The target is a citrate lyase holo-[acyl-carrier protein] synthase from Anaeromyxobacter, or possibly one domain of it.

Target sequence: MAPSSTPYEESKGSILAARDARQAEMDRHLGAGALVLAVSLGIPGAEKTPPGAVALFAWAVGQVLEAFPGARLLHSCSDALGPFALFAAPASPAEAKARCVGIEASCPAARLVDLDVYSPRGASIDRASLQLPPRTCLCCEQPARECICLGRHGFPEIVARARALLAGLGS

The starting binder is a 65-residue minibinder: MTHEEEFKKAKERLNRLLFYDIDIFNSPEVRFMQKLLLAIENGEISSKEQKDEIIEFMKRDYGLR

Structure prediction before any mutation:
């Protein structure tokens, strides 16, 4: 008899479906002449909306609205990856990316916030385009890509660090 | 390392990308491989060729050697 499903195994399908649905919704708005901002959370683990996540997302949306006067909400939802929103904003791509990087660096919990910028033609604007270093690991000073690929930190350690960051937001 | 051990290592790395929810791994190619792995785990497919595709993807792009 096949082994029983675990919460991780049950969540894989819904996580993948949410990624596809988010991409499909973004594709409805990208490349139509407006600069698009995507607001999402990068929460490690199977549970994508742990305690504090909704408050962090609300904080991030507030920061976006303050940094981008005239931003318009294009879409918002909650799915297996947690809360998500898309905005159109009146800013140049480089200026928008710089402001978003600033928000992501403005407090420890913001490390769990992903603010993505897409040009009026639909191109993603990354940190490298501003000659900025990649984001570091949640648990150390190494680039996150390296730590994830090499498995330098155990999964429970990464999840615990994220939960500590979320808990610190309300302080 | 046996084929089963190579696949287990590739699977563990690919699952890390799925559960870390980080932009640098959110690409159509990675999503395709994660869906392929899910289909294998659910018993929907079981070919050696599809397991080999995952192994080679993880070796080429993500440090599995």

The target's site includes a helix carrying Lys12, Leu16, Arg19 and Asp20, a loop from Gly42 to Lys48, and a helical patch around Arg145, Ile148, Cys149 and Phe155. All structures and binding effects here are computed, with none measured. Each mutant of the binder is compared with the baseline, the best design up to that point.

## Mutant 1: L17K/Y20W

Predicted affinity is far lower with L17K/Y20W. In the baseline, binder Leu17 only grazes the target, while Tyr20, in the loop after helix 1, rests against target Ile148, Phe155 and Ile158. The mutant has no reliable pose. Tryptophan may be too bulky for that hydrophobic patch, though the new lysine could also contribute.

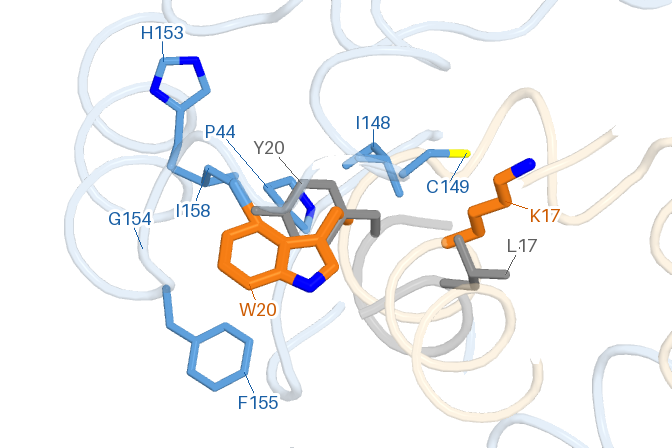
Y20W and L17K near target Ile148, Phe155 and Ile158, with old side chains gray, new ones orange and target residues blue. Dashes in these pictures mark polar contacts in a single prediction; the discussion ignores those that don't recur across predictions.

## Mutant 2: R16D/L18K/F25Y

R16D/L18K/F25Y ranks far worse, and the model cannot place it confidently. Binder Arg16 normally hydrogen bonds to the backbone of target Ile148 and Cys149, which aspartate is poorly equipped to do. Leu18 lies against target Lys12, Ile15 and Leu16, and Phe25 against target Arg145, Ile148 and Cys149. Any of the three substitutions could be responsible.

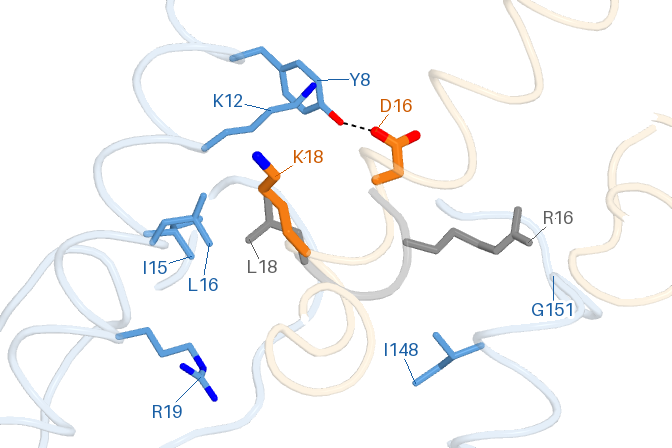
R16D and L18K with target Lys12, Ile15, Leu16 and Ile148.

## Mutant 3: R13M/D21P

R13M/D21P is predicted to boost binding. In helix 1, Met13 replaces a backbone hydrogen bond to target Cys149 with packing on that residue. In the loop, Pro21 gives up the aspartate's salt bridge to target Arg19 and sits against target Gly42 and Ile43.

Nearby, binder Arg16 reaches target Phe155 and binder Tyr20 gains a backbone hydrogen bond to target Leu138, although binder Phe19 loses its bond to target Lys48. Proline may hold the loop in a better-fitting shape, but its effect isn't separated from methionine's. This becomes the baseline.

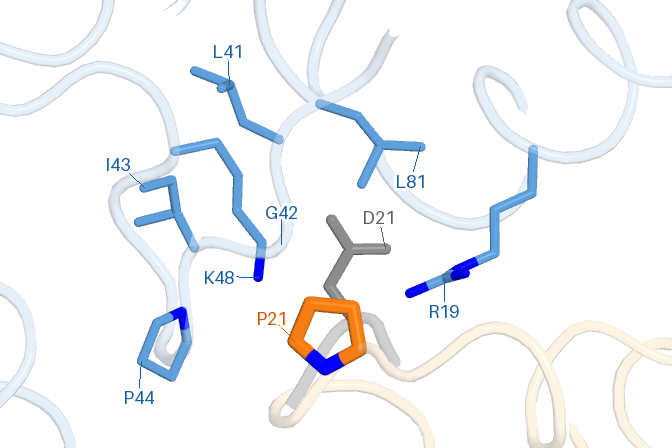
D21P beside target Arg19, Gly42, Ile43 and Lys48.

## Mutant 4: N15Y/N26S

With N15Y/N26S, the binder is much less likely to bind, by the model, and no dependable pose emerges. Binder Asn15, in helix 1, hydrogen bonds to target Lys12, whereas Asn26 just brushes target Arg19. Replacing a compact polar partner for the lysine with a large ring is a plausible cause.

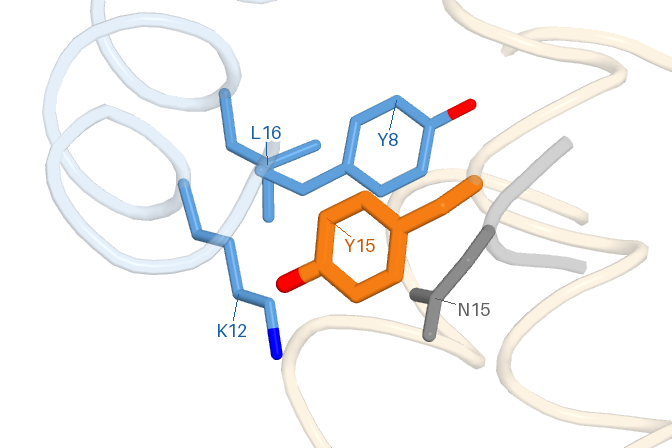
N15Y next to target Tyr8, Lys12 and Leu16.

## Mutant 5: F19Y/N26D

F19Y/N26D leaves predicted affinity about the same, so the baseline stays. Binder Tyr19 keeps the phenylalanine's packing on target Lys12, Ile15, Gly45, Ala46 and Phe155, losing target Tyr8 but adding a backbone hydrogen bond with target Lys48. Binder Asp26 forms a salt bridge with target Arg19. An extra ion pair evidently doesn't guarantee a net gain.

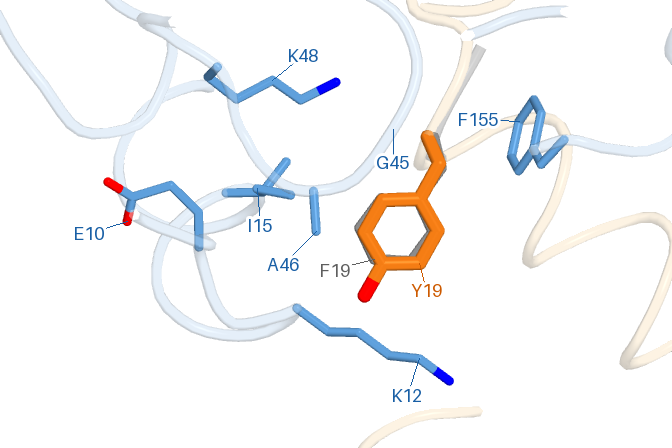
F19Y among target Lys12, Ile15, Gly45, Ala46, Lys48 and Phe155.

## Mutant 6: N15L/Y62F

N15L/Y62F is predicted to diminish binding. Binder Leu15 cannot make the asparagine's hydrogen bond and hardly reaches target Lys12. In helix 3, Phe62 keeps the tyrosine's contact with target Cys149 but loses target Arg145 in this model. Together with mutant 4, this suggests that position 15 prefers a small polar side chain.

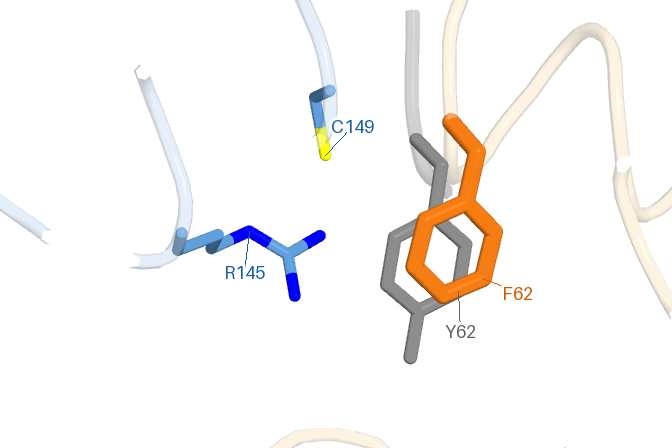
Y62F with target Arg145 and Cys149.

## Mutant 7: I24L/R31M

I24L/R31M ranks about level with the baseline and isn't kept. Binder Leu24 adds target Ile148 to its contact with target Arg145. Met31, in helix 2, leans on target Arg19 and Asp20, which the arginine only skimmed. Meanwhile binder Ile22 loses target Ile148, so the packing may be partly just redistributed.

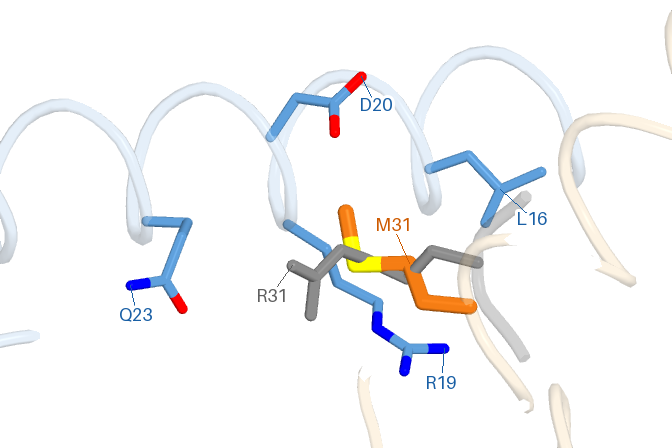
R31M near target Leu16, Arg19, Asp20 and Gln23.

## Mutant 8: P21Y/I22V/I24V

Predicted affinity is much lower for P21Y/I22V/I24V, which has no trustworthy pose. Binder Pro21 had fitted against target Gly42 and Ile43, Ile22 against target Ala144 and Ile148, and Ile24 against target Arg145. Tyrosine adds bulk and removes proline's backbone restraint, while both valines shorten the loop's reach. These effects can't be told apart.

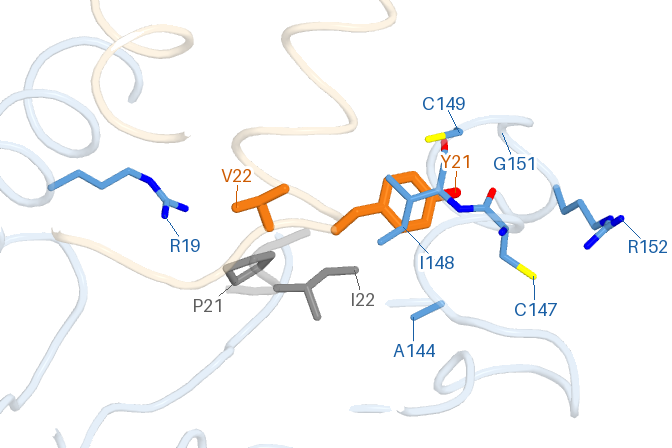
P21Y and I22V laid onto the baseline pose, near target Arg19, Ala144 and Ile148.

## Mutant 9: P21I/Y62H

P21I/Y62H also ranks far worse, with its placement uncertain. Branched isoleucine may fit poorly where proline meets target Gly42 and Ile43. Histidine, meanwhile, offers a smaller, more polar ring than binder Tyr62 for covering target Arg145 and Cys149.

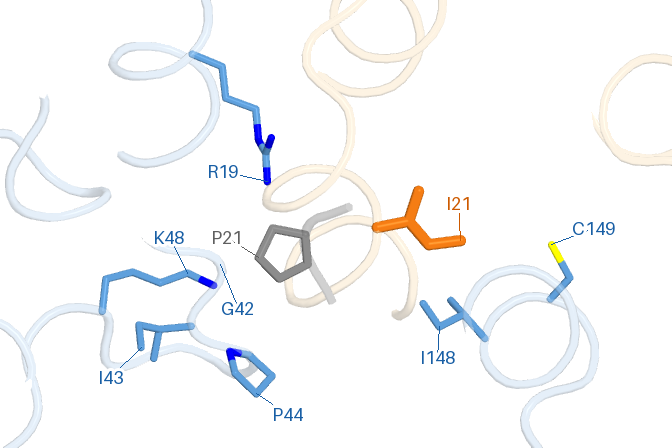
P21I laid onto the baseline pose, beside target Gly42, Ile43 and Pro44.

## Mutant 10: F19M/P21L/L38F

F19M/P21L/L38F is predicted to diminish binding sharply, and no convincing pose is found. Methionine lacks the flat ring that binder Phe19 sets among target Tyr8, Ile15, Gly45 and Phe155. Position 21 again receives a large hydrophobic residue, and binder Leu38, which touches target Leu16, grows bulkier. Each is a possible cause.

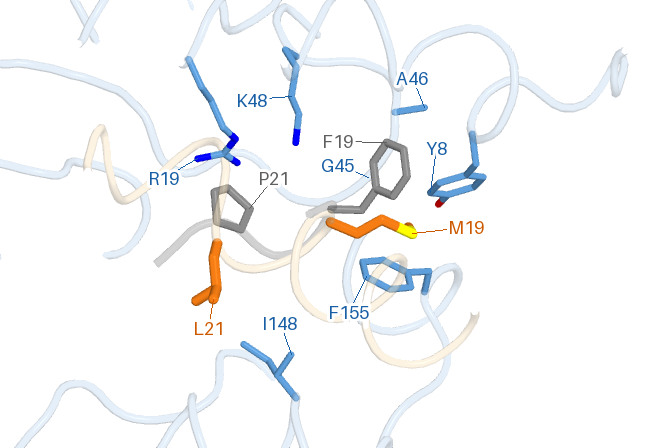
F19M and P21L laid onto the baseline pose, with target Tyr8, Gly45, Ala46 and Phe155.

## Mutant 11: L18R/Y20W/L38F

By the model, L18R/Y20W/L38F is far less likely to bind, and its pose is unresolved. Tryptophan again replaces binder Tyr20, which now also hydrogen bonds to target Leu138. Arginine at 18, like the earlier lysine, brings positive charge close to target Lys12 and Arg19, where repulsion is plausible. Phe38 features in a second large drop, though never alone.

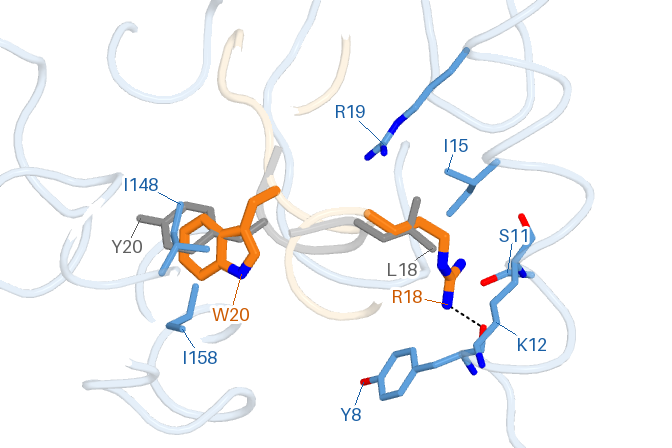
Y20W and L18R with target Lys12, Ile15, Arg19, Ile148 and Ile158.

## Mutant 12: L17I/Q34F/E41D

For L17I/Q34F/E41D, predicted affinity is lower. Binder residue 17 still grazes target Ile148, residue 34 still rests on target Leu16, and residue 41 still pairs with target Lys12 while sitting near the like-charged target Glu9. The contacts don't explain the decline.

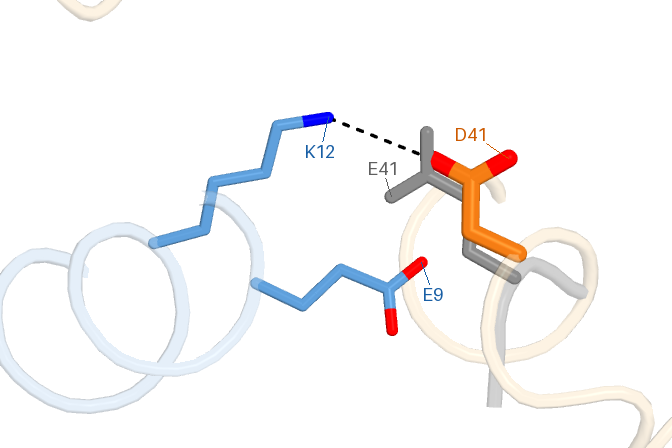
E41D near target Glu9 and Lys12.

## Mutant 13: L18E/P21N

L18E/P21N makes little difference to predicted binding. Binder Glu18 exchanges leucine's packing for salt bridges with target Arg19 and Lys48 and a hydrogen bond to target Tyr8. Binder Asn21 stays against target Gly42 and Ile43, hydrogen bonding to the latter's backbone and to target Arg19.

Binder Phe19, however, loses target Lys12 and Ile15, perhaps offsetting the polar gains. The baseline stays, but an acid at 18 and a small polar residue at 21 appear tolerable together.

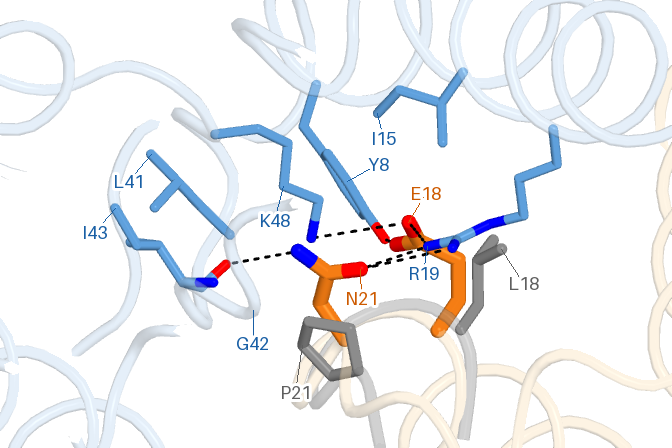
P21N and L18E among target Tyr8, Arg19, Gly42, Ile43 and Lys48.

## Mutant 14: K35I/E41D/Y62F

K35I/E41D/Y62F ranks much worse. In helix 2, Ile35 loses the lysine's salt bridge to target Asp20 and finds no lasting replacement. Binder Asp41 keeps its contacts, and this time Phe62 retains both target Arg145 and Cys149. The lost bridge is the most visible explanation, although both other substitutions also appear in earlier mutants that rank worse.

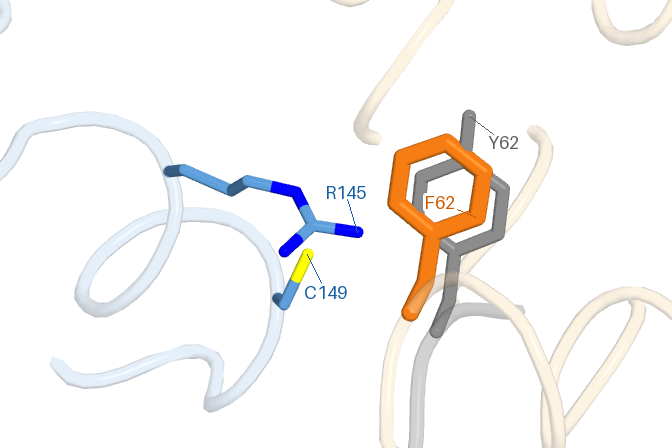
Y62F beside target Arg145 and Cys149.

## Mutant 15: N15D/I24E

Predicted affinity is higher with N15D/I24E. Binder Asp15 turns the hydrogen bond with target Lys12 into a salt bridge, despite lying near target Glu9. Binder Glu24 only brushes target Arg145, where isoleucine packed, and binder Met13 slips off target Cys149. The new charge pair probably helps, which fits the other results at 15, but Glu24 may contribute too. Both substitutions enter the baseline.

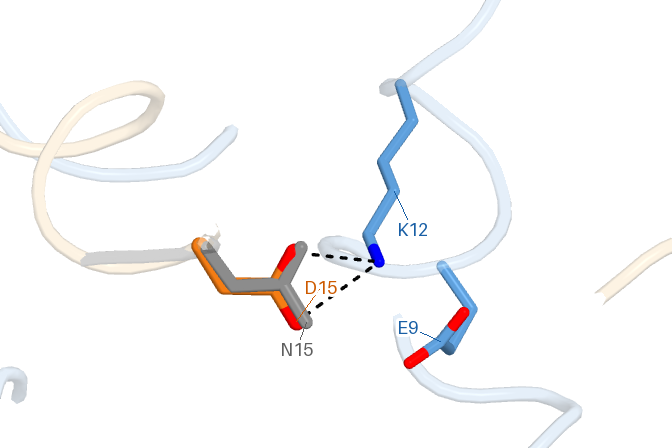
N15D with target Glu9 and Lys12.

## Mutant 16: I22L/S27T/M58L

I22L/S27T/M58L ranks better and is carried forward. Binder Leu22 keeps target Arg145 and trades target Ile148 for Ala144. Binder Tyr20 also reaches target Ala144, Met13 returns to target Cys149, and Asp23 no longer sits close to the like-charged target Asp114. Leucine's shape may seat the loop better. Binder positions 27 and 58 make no persistent target contact before or after, but could act through the fold.

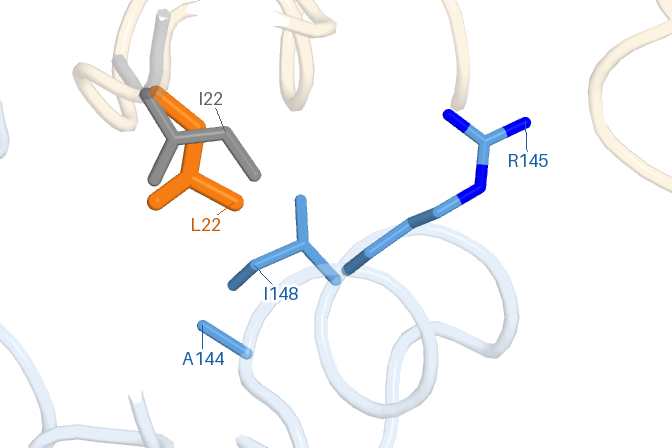
I22L beside target Ala144, Arg145 and Ile148.

## What this target wants

The best design overall combines R13M/N15D/D21P/I22L/I24E/S27T/M58L. It ranks far better than the start and has a confidently predicted interface.

Final sequence: MTHEEEFKKAKEMLDRLLFYPLDEFNTPEVRFMQKLLLAIENGEISSKEQKDEIIEFLKRDYGLR

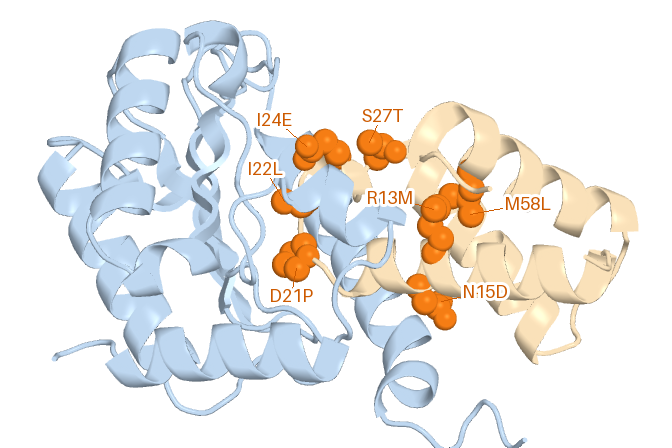
The final complex, with the target pale blue, the binder pale orange and side chains that differ from the start as orange spheres.

The predictions favor an interface centered on the end of binder helix 1 and the following loop. They support phenylalanine or tyrosine at 19, against target Ile15, Gly45 and Phe155, and Tyr20 against target Leu138, Ile148 and Ile158. Position 21 suits a compact residue, with proline in the best design. Binder Met13, Leu22, Phe25 and Tyr62 supply nonpolar packing around target Ala144, Arg145 and Cys149.

Around that core, the models favor matched polar partners: binder Arg16 for the backbone of target Ile148 and Cys149, binder Asp15 and Glu41 for target Lys12, and binder Lys35 for target Asp20.

They argue against tryptophan at 20, large hydrophobic residues at 15 or 21, positive charge at 18, and removing Arg16 or Lys35. Every substitution is tested in combination, so these preferences remain inferences.